# Nanobody design against a Psychrobacter Hpt domain

The binder, a nanobody, covered a helical face of an Hpt domain-containing protein from Psychrobacter, where nonpolar side chains lay among acidic and polar ones. All structures and binding outcomes here were computed, with no affinity measurements behind them.

Target: MSQTHDQTLTDIVIDYEQFDEMRDLLEDDFQELVSTYIIDSRHRIGLLATAVTENDNVNGFEIAHAIKGASANLGAVQMLELSSKLQEASRANTINQYESTVKQMMAAMDTLEADIQKYLGLS

Starting nanobody: QVQLQESGGGSVQAGGSLTLSCAASGYTDSLNVMGWFRQAPGKENEGVAAIILYADITTYADSVKGRFTISRDNAKDTVYLRMNSLKPEDTAIYYCASDFDILFRGNGEDYWGQGTQVTVSS

Backbone model:
């Protein structure tokens, strides 16, 4: 199979054009942005997992929106895609059906952190 | 939903200072970016300054670097734009905005205030 039919996630982890524009804009502050983004997003994913378990679509929508906006600014494409999906699920009052998507977000954060470290030469 | 309310606009002589405030209300915990745009008569909107709320990182348009400072209160619901060394070309309606692209590229999910007039006379 060339790709999975169900729950297809983009292979693109980082939009490097957007990522590099952010690095150029922020200069010396860029490392702090990346570090804080990772910590903040992992915290928010934990809150989102709770919202999914409790079918709390109001909070789920807001948490997904926050992750989506932060991910878009950094160029974190997989995170953007997954958070958009959960935002849509929340709007439809179906967030409790998306536990697997939250698990995908957790894995996507690990992949993103590793890819950023490799790209910036930070091992 | 988020609502933004600007205050602090007015008239000042060239070389003077003003501080604008923007109070956010509603679902403010979901905001990532707050900042300021301005529009002079007959001109396009331009970005002025932005703060990335979860990191306290600030950015500025080249035309205001060194003269303007964006900051926020500890509750993170209010941002300020301290404008020093004002010039007549700073005359504009200043808009508070949130959740725009910090490269000052608009998107369909951003929020905007109604604007506050700043007039700098020589």
């Amino acid at each position: 199979m060339s790709q999975t039919h169900d729950q297809t996630l983009t292979d693109i982890v980082i939009d490097y054009e957007q990522f590099d524009e952010m690095r150029d804009l922020l200069e010396d502050d860029f490392q702090e942005l990346v570090s804080t983004y990772i910590i903040d997003s992992r915290h928010r994913i934990g809150l989102l997992a709770t919202a999914v378990t409790e079918n709390d679509n109001v909070n789920g929508f807001e948490i997904a929106h926050a992750i989506k906006g932060a991910s878009a600014n950094l160029g974190a494409v997989q995170m953007l895609e997954l958070s958009s999906k959960l935002q849509e699920a929340s709007r439809a009052n179906t967030i409790n059906q998306y536990e697997s998507t939250v698990k995908q977000m957790m894995a996507a954060m690990d992949t993103l952190e590793a890819d950023i470290q490799k790209y910036l030469g930070l091992s | 939903q988020v609502q933004l309310q600007e205050s602090g606009g007015g008239s000042v002589q060239a070389g003077g200072s003003l501080t604008l405030s923007c109070a956010a209300s509603g679902y403010t915990d979901s905001l990532n970016v707050m900042g300021w745009f301005r529009q002079a008569p007959g001109k396009e909107n331009e970005g002025v300054a932005a703060i990335i709320l979860y990191a306290d990182i600030t950015t500025y348009a080249d035309s205001v670097k060194g003269r303007f400072t964006i900051s926020r209160d500890n509750a993170k619901d209010t941002v300020y734009l301290r404008m020093n060394s004002l010039k007549p070309e700073d005359t504009a309606i200043y808009y508070c905005a949130s959740d725009f692209d910090i490269l000052f590229r608009g998107n369909g999910e951003d929020y905007w205030g109604q604007g506050t007039q700043v007039t700098v006379s020589s």

Numbering is sequential along each chain, with no antibody scheme applied. In the starting model, CDR1 lay near target E62 and A66, CDR2 covered L33 to D40, and CDR3 reached Q18 to L25 and H65. Every swap was in the binder, and each variant was built on and compared with the best design so far, called the reference.

## 1. N32G/Y54V/F100Q

This variant fell far behind in the prediction and had no reliable pose. In CDR1, N32 had hydrogen-bonded to target R44 and the A66 backbone. In CDR2, Y54 had lain against target L33, T36, Y37, D40 and A70, whereas F100 in CDR3 only grazed N73. Shrinking the first two plausibly removed support, though neither was isolated.

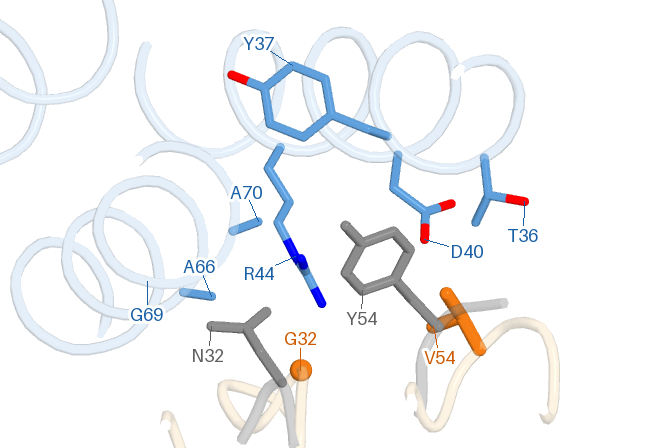
Y54V and N32G near target Y37, R44 and A70, with old side chains gray, new ones orange and target residues blue. Throughout, dashed lines are the polar contacts of just the one model drawn; the text counts only contacts that most of the models share.

## 2. N32G/I52R/I102L

These swaps were predicted to impair binding severely, and no dependable pose emerged. Besides removing N32's side chain, they put a charge at CDR2 position 52, which had rested on target L33, and reshaped CDR3's contact with M22 and L25. Arginine probably suited the leucine surface poorly.

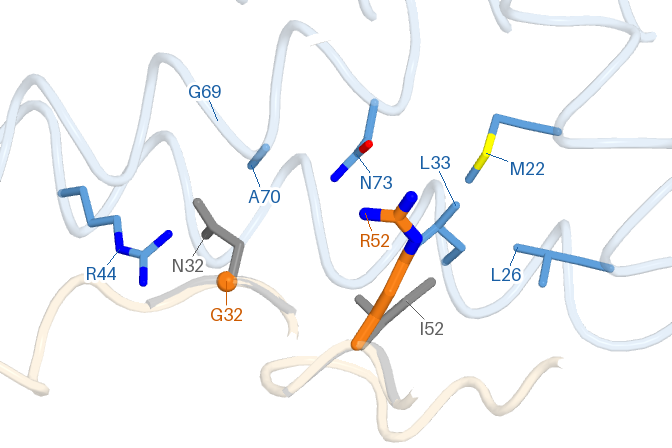
I52R and N32G near target L33 and R44, with the variant laid onto the earlier design's pose.

## 3. Y54F/I57V/D99S

The variant underperformed badly in silico, leaving its placement uncertain. It removed Y54's hydroxyl, shortened CDR2's I57, which had covered target L26, D29, E32 and L33, and replaced CDR3's D99, a hydrogen-bond partner of target H65. The blame could not be apportioned.

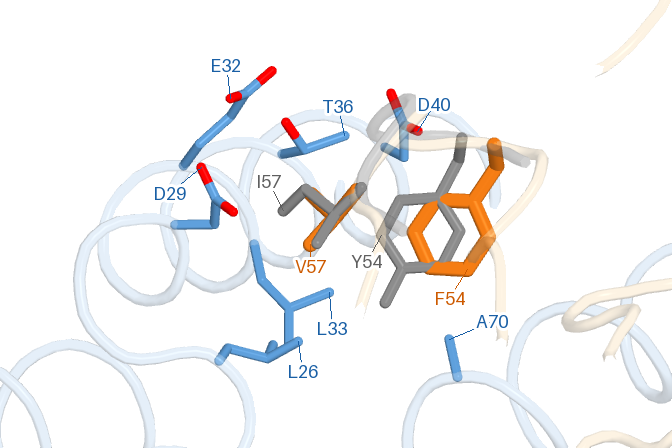
Y54F and I57V near target L26, L33 and T36.

## 4. S30L/I52V/D101W

The prediction was essentially unchanged. L30 in CDR1 extended serine's contact with target E62 to I63 and A66, and W101 in CDR3 reached A72. The shorter V52 hardly met target L33, and D99's bond to H65 disappeared, so gains and losses may have cancelled.

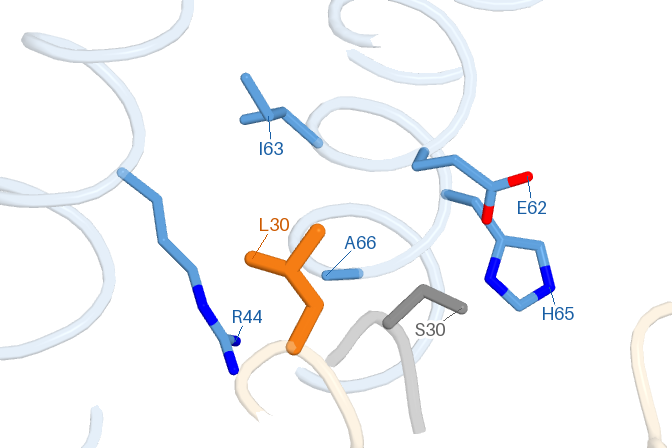
S30L near target E62, I63 and A66.

## 5. D29F

This CDR1 swap came out level with the reference. The binder's aspartate had only brushed target R44, while phenylalanine leaned on E62. That contact brought no net benefit, and binder D99 lost its bond to H65.

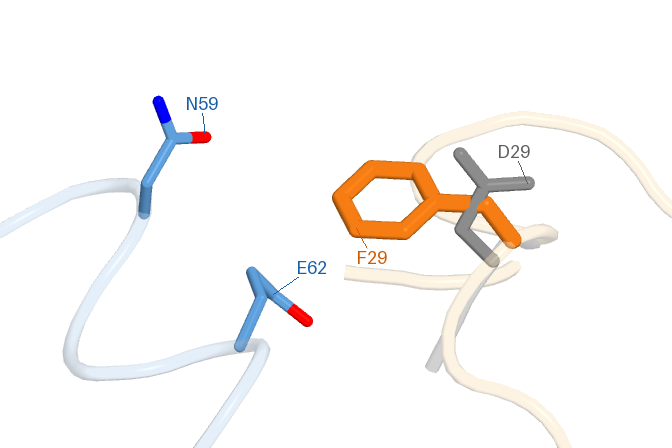
D29F near target N59 and E62.

## 6. S30R/A55H/T59L

A large predicted loss followed, with no trustworthy pose. S30 had touched target E62, while CDR2's A55 and T59 had met T36 and L25. All the replacements were bulkier, so crowding was a possible cause.

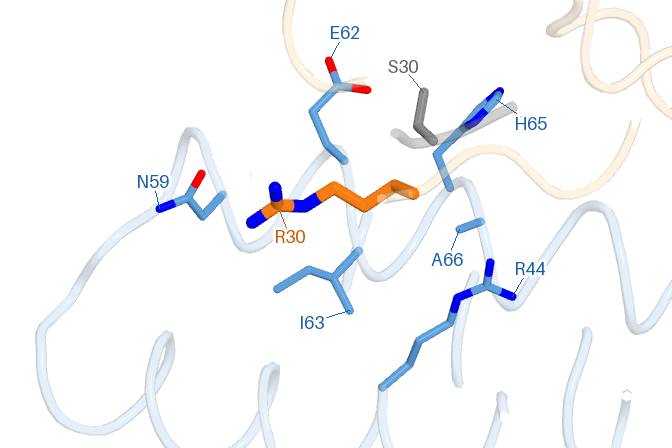
S30R near target R44, E62 and A66.

## 7. L31I/Y54F/I102S

This combination was far inferior by the score. F54 kept target L33 and T36 but lost Y37, D40 and A70, and S102 gave up M22 and L25 for a glancing contact with N73. CDR1 position 31 had scarcely engaged the target, so the thinner CDR2 and CDR3 packing was the likelier explanation.

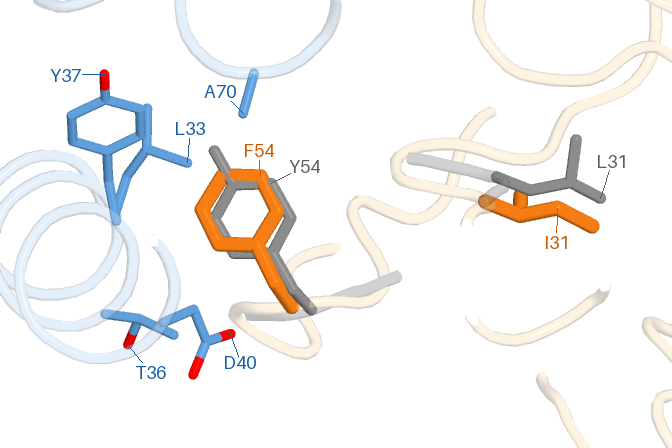
Y54F and L31I, with target L33, T36, Y37, D40 and A70.

## 8. T59D/I102Q

The pair was predicted to impair binding greatly. D59 still met target L25, placing a charge against a nonpolar side chain. Q102 exchanged packing on M22 and L25 for a hydrogen bond to Q18, and CDR3's E109 lost its salt bridge to target K68. Either swap could have been responsible.

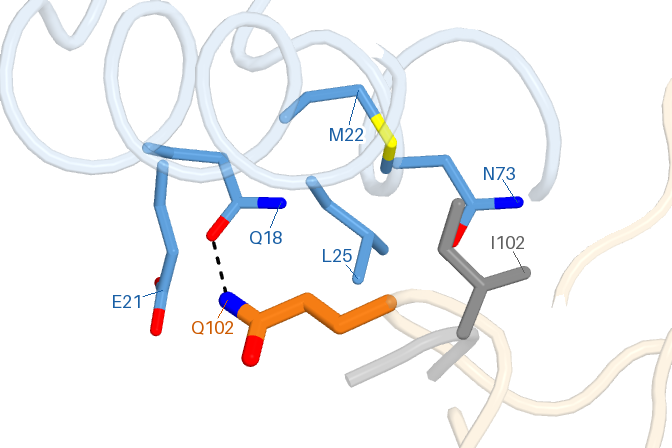
I102Q near target Q18, M22 and L25.

## 9. A55K

This swap came out behind in the prediction. Alanine had fitted against target T36, whereas lysine formed a salt bridge with E32. Binder Y54 lost target D40 and binder I57 lost L33, suggesting that an exposed charge pair did not repay disturbed CDR2 packing.

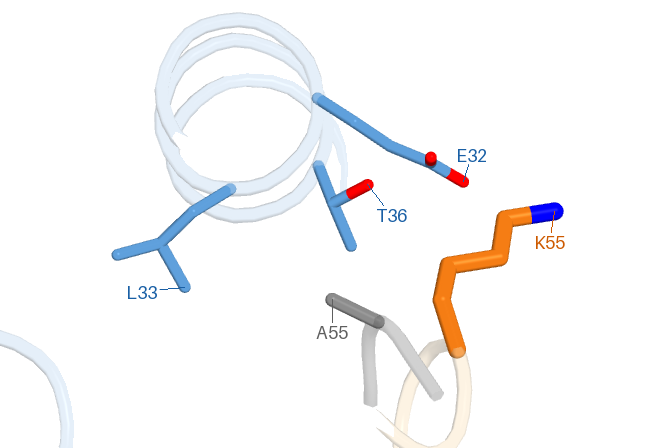
A55K near target E32, L33 and T36.

## 10. Y54W

Tryptophan made no appreciable difference in silico. It retained tyrosine's contacts with target L33, T36, Y37 and A70, giving up only D40. The site apparently accepted another large aromatic ring bearing a polar group.

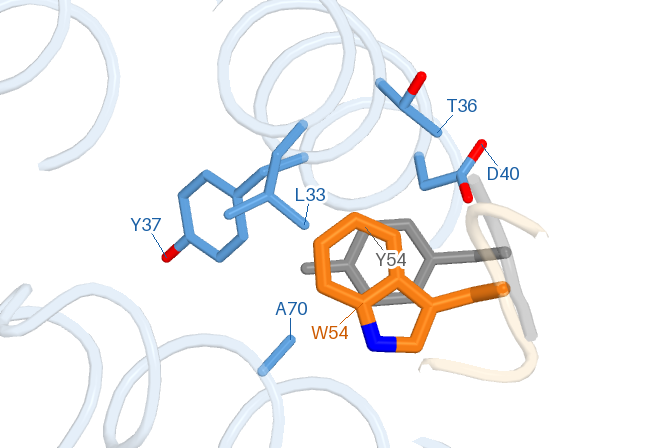
Y54W near target L33, Y37 and A70.

## 11. L103P

This CDR3 swap was a predicted gain and became the reference. Leucine had touched target E21 and L25, while proline kept only L25, and binder N32 traded its bond to R44 for packing on G69. The contacts did not explain the gain, but proline may have stiffened the loop in a useful shape.

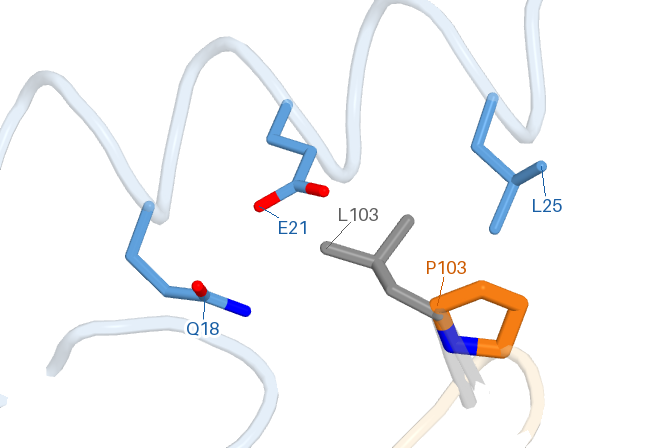
L103P near target Q18, E21 and L25.

## 12. D99G/R105Q

The variant underperformed the new reference by a wide margin in silico. In CDR3, D99's hydrogen bond to target H65 and R105's salt bridge to E21 both vanished, and neither replacement made a lasting contact. Earlier variants had lost the H65 bond harmlessly, which pointed toward the salt bridge or a loop loosened by glycine.

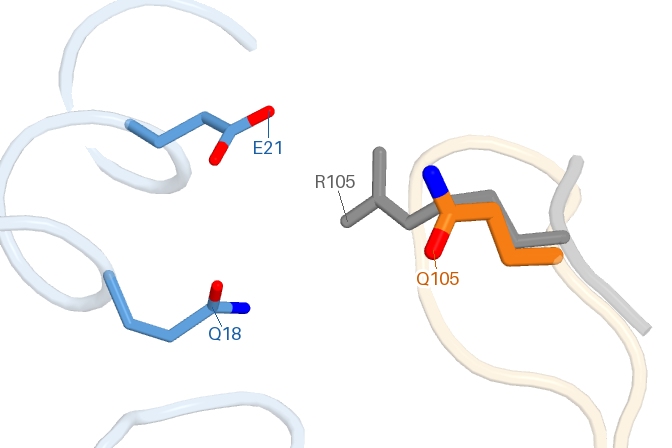
R105Q near target Q18 and E21.

## 13. Y27R/A55G/R105K

These swaps were inferior by the score. In CDR1, R27 kept target E62 and exchanged packing on V58 for a hydrogen bond to N59. G55 largely withdrew from T36, and K105 hardly reached E21. Positive charge alone seemed insufficient to replace arginine's salt bridge, although that swap was not isolated.

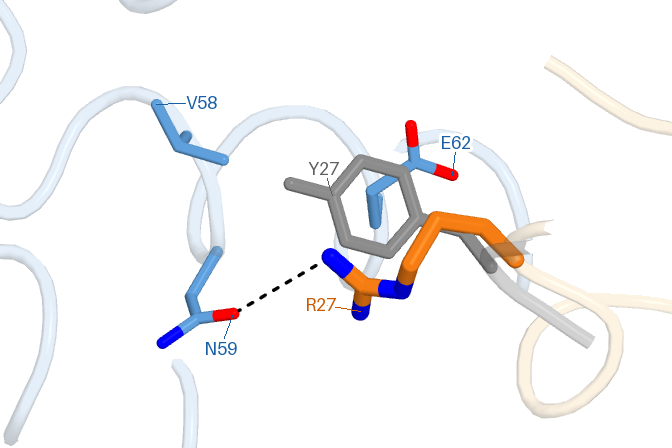
Y27R near target V58, N59 and E62.

## 14. D29F/N32T/D101I

The prediction put this variant on a par with the reference. T32 added target A70 to the A66 and G69 contacts, I101 packed against A72 where aspartate had only skimmed N73, and binder F100 gained a backbone bond to N73. F29 remained marginal beside R44. The extra contacts did not account for the flat result.

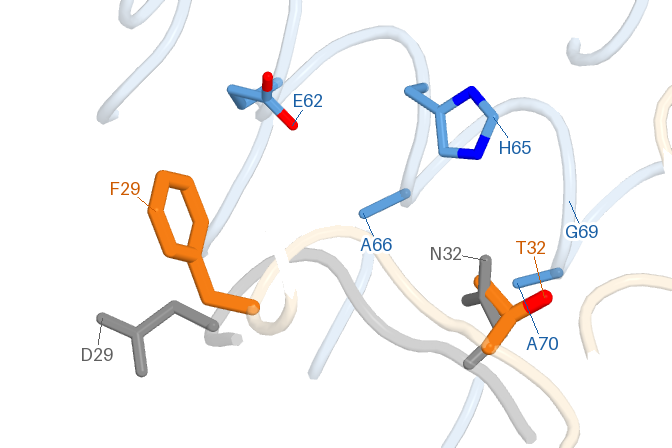
N32T and D29F near target E62, A66, G69 and A70.

## 15. D29S/Y54F/D101L

This set was predicted to impair binding. S29 made a backbone bond to target R44 and L101 covered A72 and N73, but F54 lost Y37, D40 and A70 while picking up E32. Binder S30 also left E62. Every variant containing Y54F had fallen behind, hinting that the hydroxyl helped seat the ring.

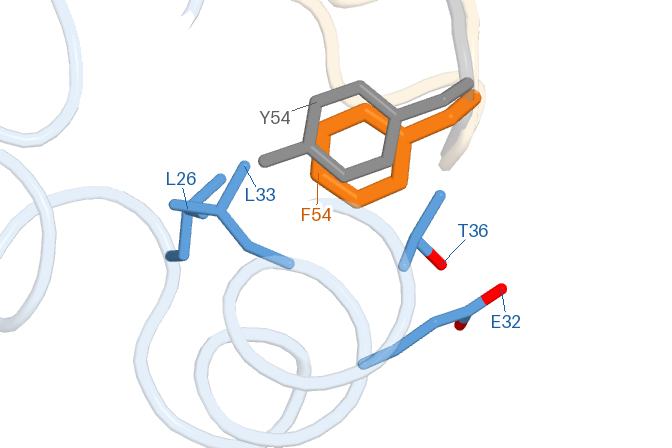
Y54F near target E32, L33 and T36, with the old binder laid onto the new pose.

## 16. D29F/N32T

The pair was neutral in silico. F29, replacing a barely engaged aspartate, reached target L47 and bonded to R44 through its backbone, while T32 held A66 but lost G69. CDR1 seemed to have rearranged without net benefit.

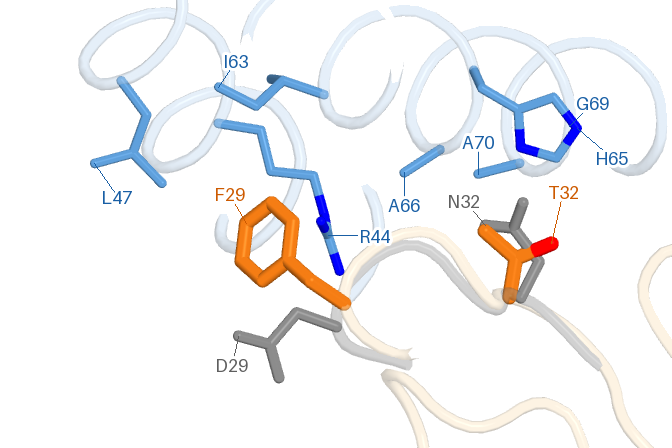
N32T and D29F near target R44, L47 and A66.

## 17. N32T/D101I

This pair outperformed the reference in silico and replaced it, with L103P retained. As in variant 14, T32 covered target A66, G69 and A70, I101 met A72, and binder F100's backbone bonded to N73. Compact branched side chains plausibly suited this alanine- and glycine-rich surface. Variant 14 differed only by D29F, which therefore seemed to offset the benefit there.

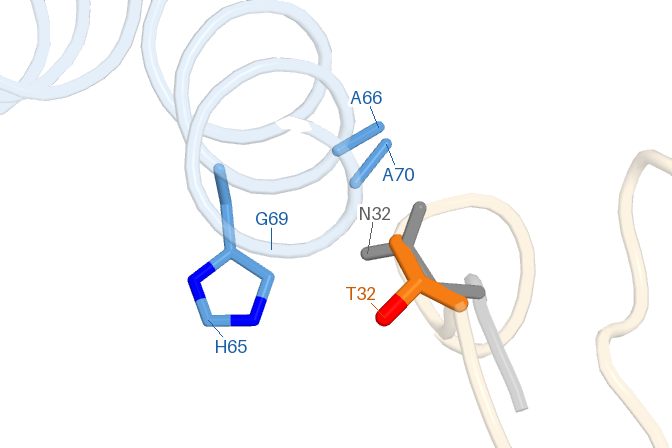
N32T near target A66, G69 and A70.

## 18. D29F/L31F/I102T

These swaps were predicted to improve binding and were kept. F29 moved from the fringe of target R44 onto H65, while position 31 still made no stable contact. I102 had packed on target M22 and made backbone bonds to Q18 and N73, whereas T102 hydrogen-bonded to Q18 and lay against E21. Binder Y54 gained a hydrogen bond to N73, and CDR1 released E62. Unlike the leucine, serine and glutamine tried earlier, threonine preserved isoleucine's branching next to the backbone, which may have helped, but no swap could be credited alone.

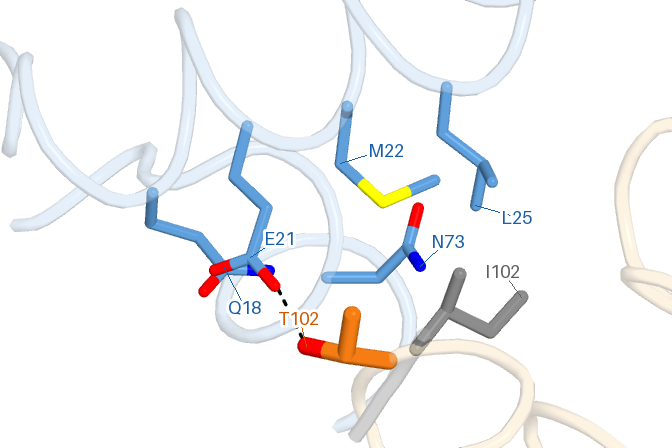
I102T near target Q18, E21 and M22.

## The resulting design

Variant 18 was the best overall, carrying D29F/L31F/N32T/D101I/I102T/L103P. It was far superior to the start by the score, and its modelled interface was confident.

Final nanobody: QVQLQESGGGSVQAGGSLTLSCAASGYTFSFTVMGWFRQAPGKENEGVAAIILYADITTYADSVKGRFTISRDNAKDTVYLRMNSLKPEDTAIYYCASDFITPFRGNGEDYWGQGTQVTVSS

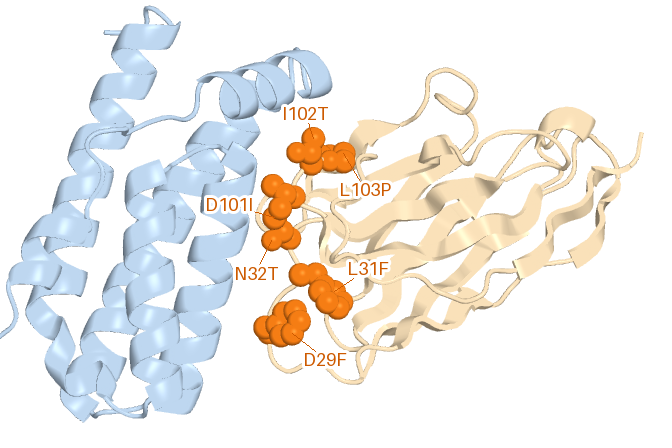
The whole final complex, with the target pale blue, the binder pale orange and side chains that differ from the start as orange spheres.

## What the predictions favored

In CDR2, the predictions favored nonpolar I52 and I57 over target L26 and L33, a small A55 against T36, and uncharged T59 beside L25. Position 54 suited tyrosine, or equally tryptophan, against target L33, Y37 and A70.

In CDR3, they favored P103 over target M22 and L25, T102 beside Q18, and R105 paired with E21. The surface around target G69, A72 and N73 suited compact, branched T32 and I101. Binder F29 against target H65 was part of an improvement only alongside L31F/I102T.

The predictions disfavored lysine at 55. With less certainty, because the swaps came in groups, they also disfavored charges facing the leucine patch, glycine at 32, phenylalanine or valine at 54, and replacing D99 or R105. A new hydrogen bond or salt bridge seldom compensated for lost packing.